Q: The target is a Toprim domain-containing protein from Candidatus Woesearchaeota, possibly just one domain of it: MQAQDNKILLANPIERALKLDCAVIVEGIRDKRALKTLGFRHVFTINKPLYALAEEVASCYKQVIILTDLDAEGKRLYRRLKRELQRLGVRIEDGFRLAILRHTKIRQIEGLRSVENV

The starting design is a 72-residue minibinder: QSARELIRAFARSRGVSIVHGIAMEYLAERVLSAESEEERERAKERLLEVMRDYPGQPISEEDLREVEAALQ

Modelled complex:
Amino acid sequence: MQAQDNKILLANPIERALKLDCAVIVEGIRDKRALKTLGFRHVFTINKPLYALAEEVASCYKQVIILTDLDAEGKRLYRRLKRELQRLGVRIEDGFRLAILRHTKIRQIEGLRSVENV
Amino acid sequence: QSARELIRAFARSRGVSIVHGIAMEYLAERVLSAESEEERERAKERLLEVMRDYPGQPISEEDLREVEAALQ
Repeated sequence: MQAQDNKILLANPIERALKLDCAVIVEGIRDKRALKTLGFRHVFTINKPLYALAEEVASCYKQVIILTDLDAEGKRLYRRLKRELQRLGVRIEDGFRLAILRHTKIRQIEGLRSVENV
Repeated sequence: QSARELIRAFARSRGVSIVHGIAMEYLAERVLSAESEEERERAKERLLEVMRDYPGQPISEEDLREVEAALQ
């Protein structure tokens, strides 16, 4: 049992995502390999037009996690993929992505405090 | 400086994708919280595998040894 003392917020979200055993879309092949090393089984890369990727995923999966980078381009990819997948009846699981956003924001704030200068 | 802080700084400096950064942080926690030597070694092997395969400039063996030492 992974009872935590509140040091890391990501262990539980990752383990929940693994139990879903749903499709996961990432940007590149190295991202795919990293997730497979964690135990994710159904990982897809963005290696074709987004409508075609969405059709491929929707053909076998009812639920998907989308993990693109959190910069402007990655957020645009997320929105486009979400739209295409929802049109095809696929549910978007956002819990893992939102946990990553929360984790990243917390660390950025802590870094700014430690480097505060006049 | 904890192993977590070292891995985050490394990920930021190398332009690692958010997926790789999260994978490295998760695996580092698995090493630190391992309840057996077998679990600990398996998590270390996976962490080093992810670090060697990260996008961008290759990770030097010196950087890998530094992370490994921090995980003692």

Where do they meet?

A: The binder's second helix lies against a hydrophobic surface that includes the target's Leu10, Ile14, Leu35, Leu38 and Ile100, bordered by its His103 and Arg107. The binder's third helix and the following loop meet the target's Arg30, Arg33, Ala34 and Thr37. All structures and outcomes here are computed rather than measured.

Q: Does H20D+L27F+E49A in the binder favour or disfavour binding?

A: It strongly disfavours predicted binding, so the starting design remains the running best. The binder's His20 originally rests against the target's Arg30 and Ala34 and hydrogen-bonds to that arginine's backbone. Binder Leu27 touches target Leu38, while binder Glu49 only grazes target Thr37. The variant cannot be placed reliably, so its contacts offer no explanation.

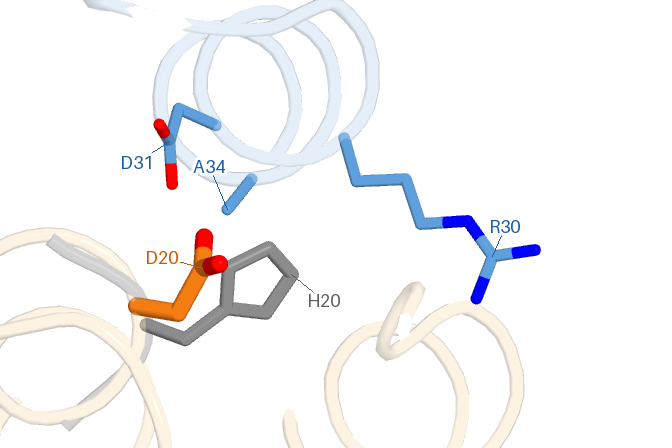
H20D is overlaid on the earlier pose near target Arg30, Asp31 and Ala34, with the old side chain gray, the new one orange and target residues blue. Dashes in these pictures mark polar contacts in a single prediction; the text follows the consensus of the predictions, so the two can differ.

Q: Is I22V enhancing, neutral or detrimental for affinity?

A: Enhancing, by prediction, and it becomes the running best. The binder's Ile22 touches the target's Leu10 and Ile100, whereas the shorter valine keeps only Ile100. Elsewhere, binder Glu49 gains a hydrogen bond to target Thr37. The smaller side chain may let the helices settle differently, but the local contacts alone do not explain the gain.

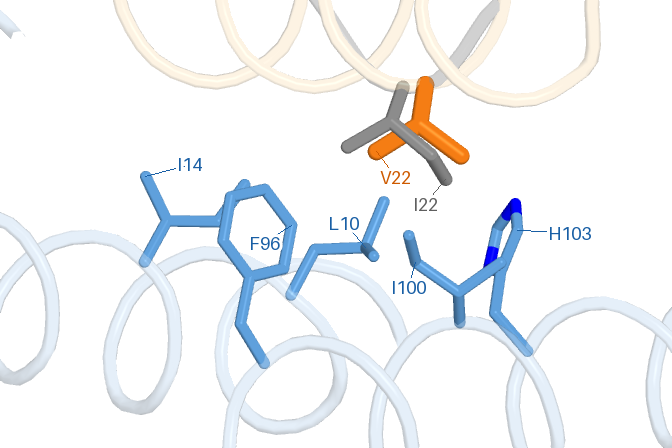
I22V is shown with target Leu10, Ile14, Phe96, Ile100 and His103.

Q: Would E25L+A28L+D53T+P55Q help or hurt the interaction?

A: It is predicted to hurt, and is set aside. The binder's Glu25 has a hydrogen bond to target His103 and a salt bridge to target Arg107; leucine merely leans on the histidine. D53T removes a salt bridge to target Arg33, P55Q loosens contact with target Arg30, and binder position 28 makes no lasting contact either way. Binder Val22 now reaches target Leu10, but the hydrogen bond to target Thr37 goes. The lost polar pairings are a plausible cause.

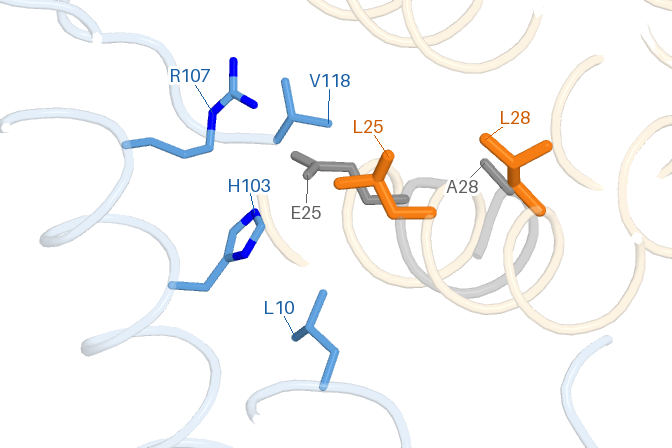
E25L+A28L is shown with target Leu10, His103 and Arg107.

Q: Does A23S+R46Q+P55Q improve binding?

A: No, predicted binding is much worse. In the running best, the binder's Ala23, Arg46 and Pro55 sit against the target's Leu38, Thr37 and Arg30, respectively. No dependable arrangement emerges for the variant. A serine hydroxyl may be unwelcome beside a leucine, but this trial cannot separate the replacements.

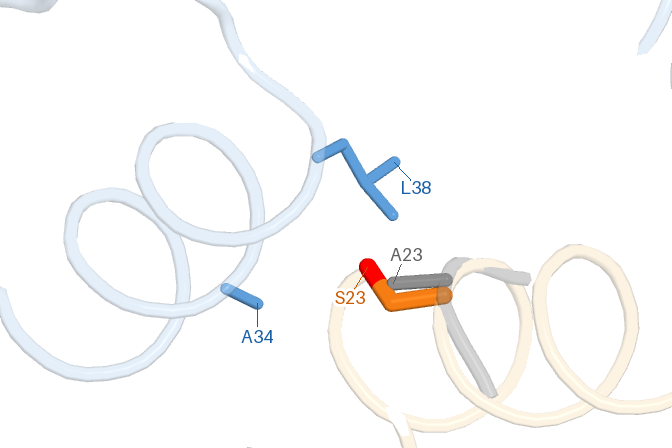
A23S is overlaid on the earlier pose beside target Ala34 and Leu38.

Q: Comment on whether D53T alone favours or disfavours binding.

A: It disfavours modelled binding, so the aspartate stays. From the third helix, the binder's Asp53 forms a salt bridge with the target's Arg33. Neutral threonine finds no stable partner here, and binder Glu49 also loses its hydrogen bond to target Thr37. The charge pair probably helps anchor this edge of the current design.

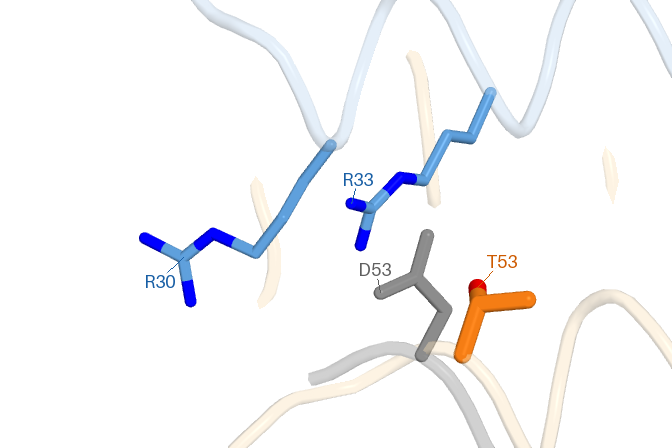
D53T is shown with target Arg30 and Arg33.

Q: How would you classify the effect of E25L alone on affinity?

A: About neutral in the prediction, and it is not kept. The binder's Glu25 gives up its bonds to the target's His103 and Arg107, and leucine only brushes the target's Leu10 and His103. The binder also shifts position, which might offset the loss.

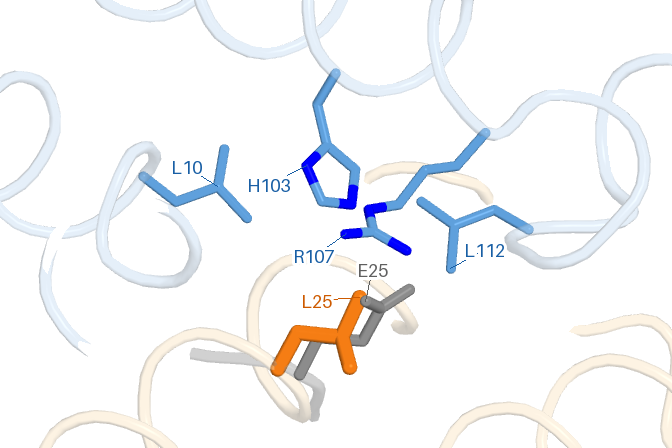
E25L is shown with target Leu10, His103 and Arg107.

Q: Would I18A+V22A+E49T+Y54W help or hurt?

A: It is expected to help, and all four replacements enter the running best. In the binder's second helix, Ala18 still touches target Leu70, though without the backbone hydrogen bond to target Asp69, and Ala22 still touches target Ile100. Binder Thr49 loses the glutamate's hydrogen bond to target Thr37. The binder's loop residue Trp54, like the tyrosine before it, hardly reaches target Arg30. These contacts do not account for the improvement.

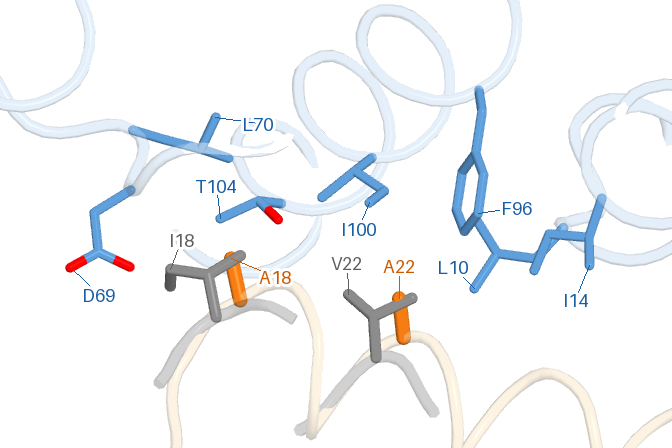
I18A+V22A is shown with target Leu10, Asp69, Leu70 and Ile100.

Q: Does A22F+D53T+W54A improve binding?

A: Yes, predicted binding improves, making this the running best. Where the binder's Ala22 reaches only target Ile100, phenylalanine fills a pocket lined by the target's Leu10, Ile14, Phe96, Ile100 and His103. Binder Thr53 trades the salt bridge for packing against target Arg33 and a backbone hydrogen bond to target Arg30, while binder position 54 stays peripheral. Binder Tyr26 gains target Leu10 and leaves target Glu15, and binder Glu29 hydrogen-bonds to target Asn6.

Burying an aromatic ring in a largely hydrophobic pocket is an appealing explanation, but this trial does not isolate it. Notice too that D53T makes contacts here that it lacked on its own.

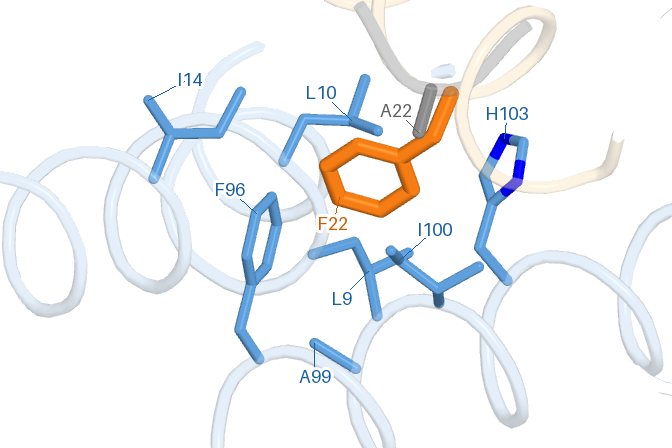
A22F is shown with target Leu10, Ile14, Phe96, Ile100 and His103.

Q: Does R46Q favour or disfavour binding?

A: It does neither appreciably in the prediction, so the arginine stays. Both side chains reach from the binder's third helix to the target's Thr37, and glutamine adds a hydrogen bond to its backbone. Such a bond may gain little if it simply replaces one with water.

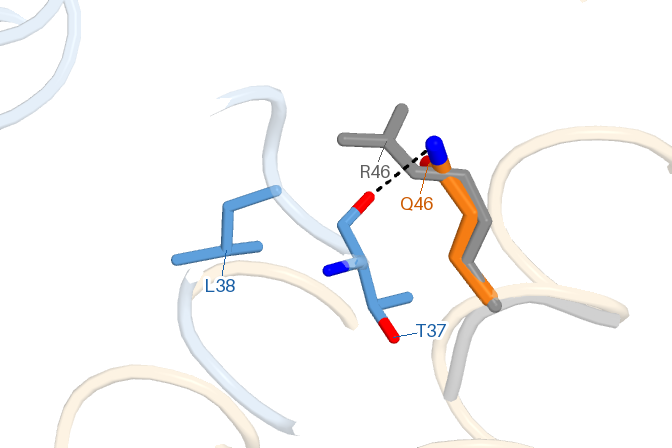
R46Q is shown with target Thr37 and Leu38.

Q: Classify F22Y+E25D+A54L: enhancing, neutral or detrimental?

A: Strongly detrimental to computed affinity. The binder's Tyr22 hydrogen-bonds to the backbone of the target's Leu9 and Leu10 but loses target Ile14. The shorter binder Asp25 keeps target His103 and loses the salt bridge to target Arg107, while binder Leu54 remains marginal. Accommodating the hydroxyl may displace the ring, though the lost charge pair could also matter.

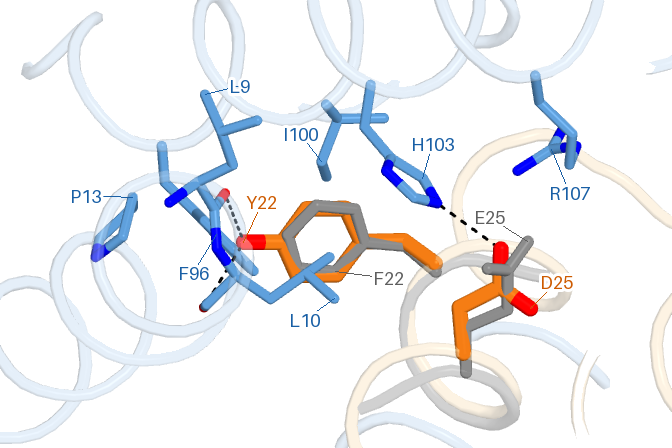
F22Y+E25D is shown with target Leu9, Leu10, His103 and Arg107.

Q: Would V50M help or hurt the interaction?

A: Hurt, according to the prediction. Methionine touches the target's Ala34 and Thr37 just as the binder's Val50 does, but its neighbours suffer. Binder Thr49 leaves target Thr37, and binder Thr53 loses its hydrogen bond to target Arg30 and its packing against target Arg33. The longer side chain probably props the third helix away.

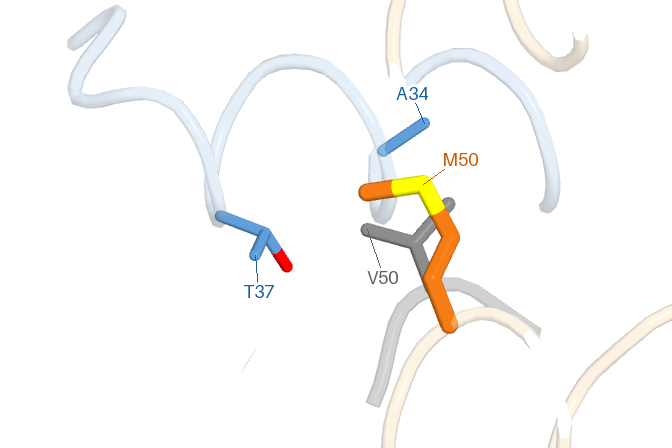
V50M is shown with target Ala34 and Thr37.

Q: Does Q1D+A23M+E25D+P55N improve binding?

A: No, it makes modelled binding far worse. Binder position 1 stays off the interface, and Asp25 this time preserves the glutamate's partners. Binder Met23 extends beyond target Leu38 to target Ala34 and Leu35, while binder Asn55 and His20 gain hydrogen bonds to target Asp31. However, binder Val19 loses target Leu35, and binder Thr53 loses its bond to target Arg30. Methionine may crowd a close fit, though the blame cannot be assigned.

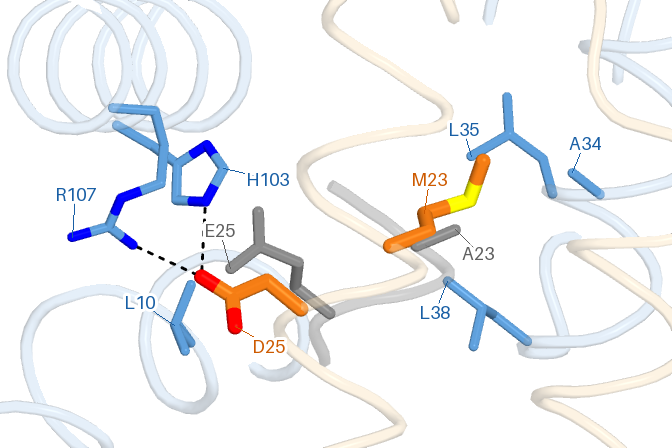
A23M+E25D is shown with target Ala34, Leu35, Leu38, His103 and Arg107.

Q: Comment on whether R8L+A18I+L27K favours or disfavours binding.

A: It heavily disfavours predicted binding and leaves the binder's placement uncertain. Beforehand, the binder's Arg8 lies against the like-charged target Arg107, and its Ala18 and Leu27 touch the target's Leu70 and Leu38, respectively. Any relief of repulsion may be outweighed by added bulk at position 18 or a charged lysine beside a leucine.

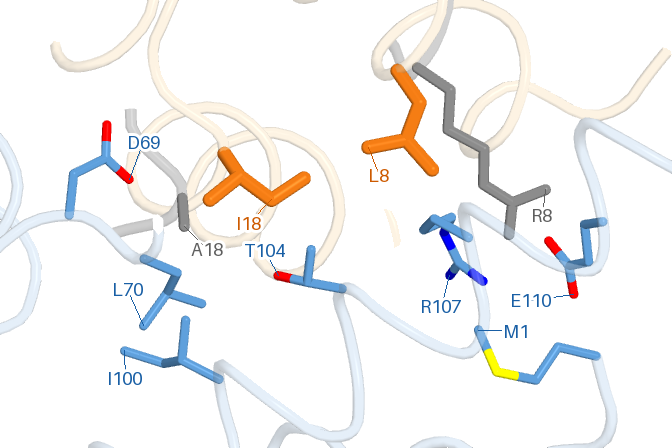
R8L+A18I is overlaid on the earlier pose near target Asp69, Leu70 and Arg107.

Q: Is F22N enhancing, neutral or detrimental?

A: Severely detrimental to predicted affinity. The binder's Phe22 spans the pocket between the target's Leu10 and Ile100, and with asparagine no convincing complex forms. A small polar amide is a poor substitute for a hydrophobic ring, and this single replacement suggests the design depends on that packing.

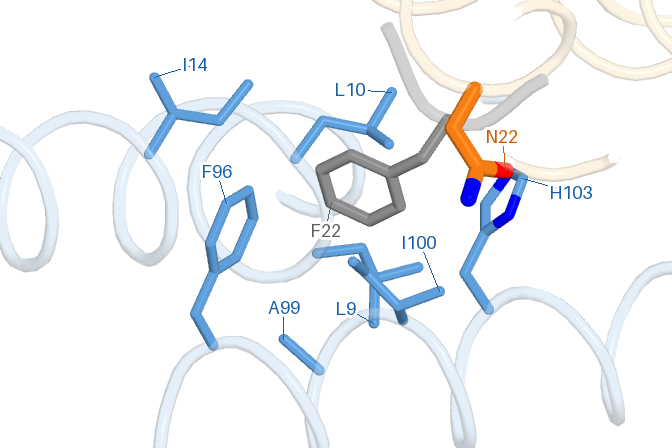
F22N is overlaid on the earlier pose among target Leu10, Ile14, Phe96, Ile100 and His103.

Q: Would A18I+F22V+R46Q+P55Q help or hurt?

A: It is expected to hurt badly. Binder Val22 retains the target's Leu10 and Ile100 but misses its Ile14, Phe96 and His103. Binder Ile18 lacks the backbone hydrogen bond to target Asp69 that Ala18 makes in the running best, and binder Gln55 scarcely meets target Arg30. R46Q adds the same bond as in its neutral solo trial, so suspicion falls on the others, including the underfilled pocket.

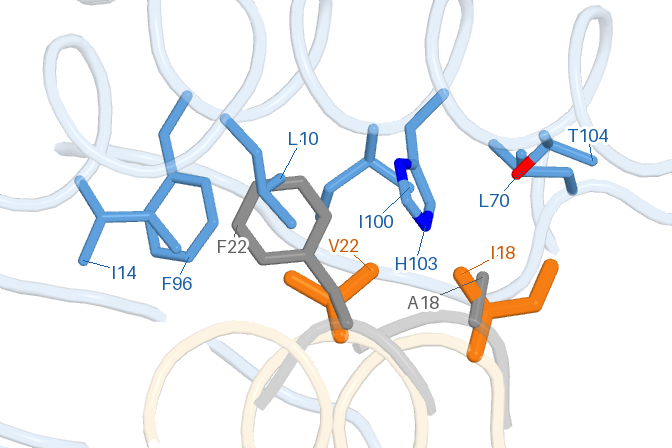
A18I+F22V is shown with target Leu10, Ile14, Leu70, Phe96 and Ile100.

Q: Does A18V+A23R+T49E+P55R improve binding?

A: No, computed binding is far worse, with no trustworthy structure to inspect. The binder's Ala18, Ala23, Thr49 and Pro55 previously meet the target's Leu70, Leu38, Thr37 and Arg30, in that order. Arginine may be too large for binder position 23, and at 55 it could repel target Arg30.

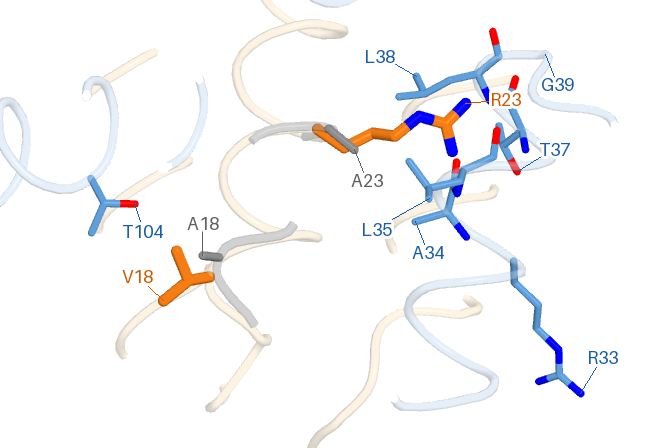
A18V+A23R is overlaid on the earlier pose with target Ala34, Leu35, Leu38 and Thr104.

Q: Does A23L+Y26F+A54D+P55E favour or disfavour binding?

A: It sharply disfavours predicted binding. In the running best, binder Ala23 adjoins target Leu38, and binder Tyr26 covers the target's Leu10, Ala11, Ile14 and Leu38. Binder Pro55 rests on target Arg30, which binder Ala54 only skims. The variant has no reliable placement, even with acidic residues that might attract that arginine. Crowding at position 23 or losing the rigid proline could contribute.

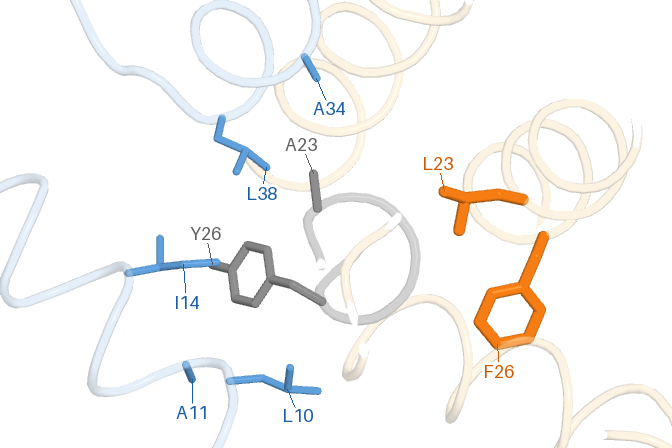
A23L+Y26F is overlaid on the earlier pose with target Leu10, Ala11, Ile14, Ala34 and Leu38.

Q: Which design is best overall?

A: The one built through I22V, then I18A+V22A+E49T+Y54W, then A22F+D53T+W54A. Its net change is I18A+I22F+E49T+D53T+Y54A. It has a confidently modelled interface and is predicted to bind far better than the start.

Its sequence is: QSARELIRAFARSRGVSAVHGFAMEYLAERVLSAESEEERERAKERLLTVMRTAPGQPISEEDLREVEAALQ

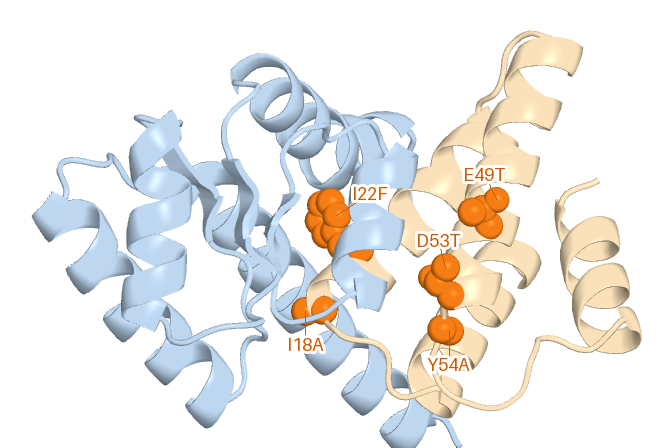
The whole final complex shows the target in pale blue and the binder in pale orange, with side chains that differ from the start as orange spheres.

Q: What does this target want from a binder?

A: The predictions favour phenylalanine at binder position 22, filling the pocket formed by the target's Leu10, Ile14, Phe96, Ile100 and His103. The binder's Val19, Tyr26 and Leu27 extend that hydrophobic face, with small alanines at 18 and 23. Along its third helix, compact Val50 and Thr53 fit closely, followed by Pro55 against target Arg30. Polar residues suit the rim, although single replacements of binder Glu25 and Arg46 change little.

The predictions argue against asparagine at binder position 22 and methionine at 50. Every variant that enlarges Ala23 or replaces Leu27 or Pro55 also fares worse, as do those exchanging Phe22 for tyrosine or valine, though always alongside other replacements. Overall, they favour a filled pocket and closely seated helices over extra hydrogen bonds.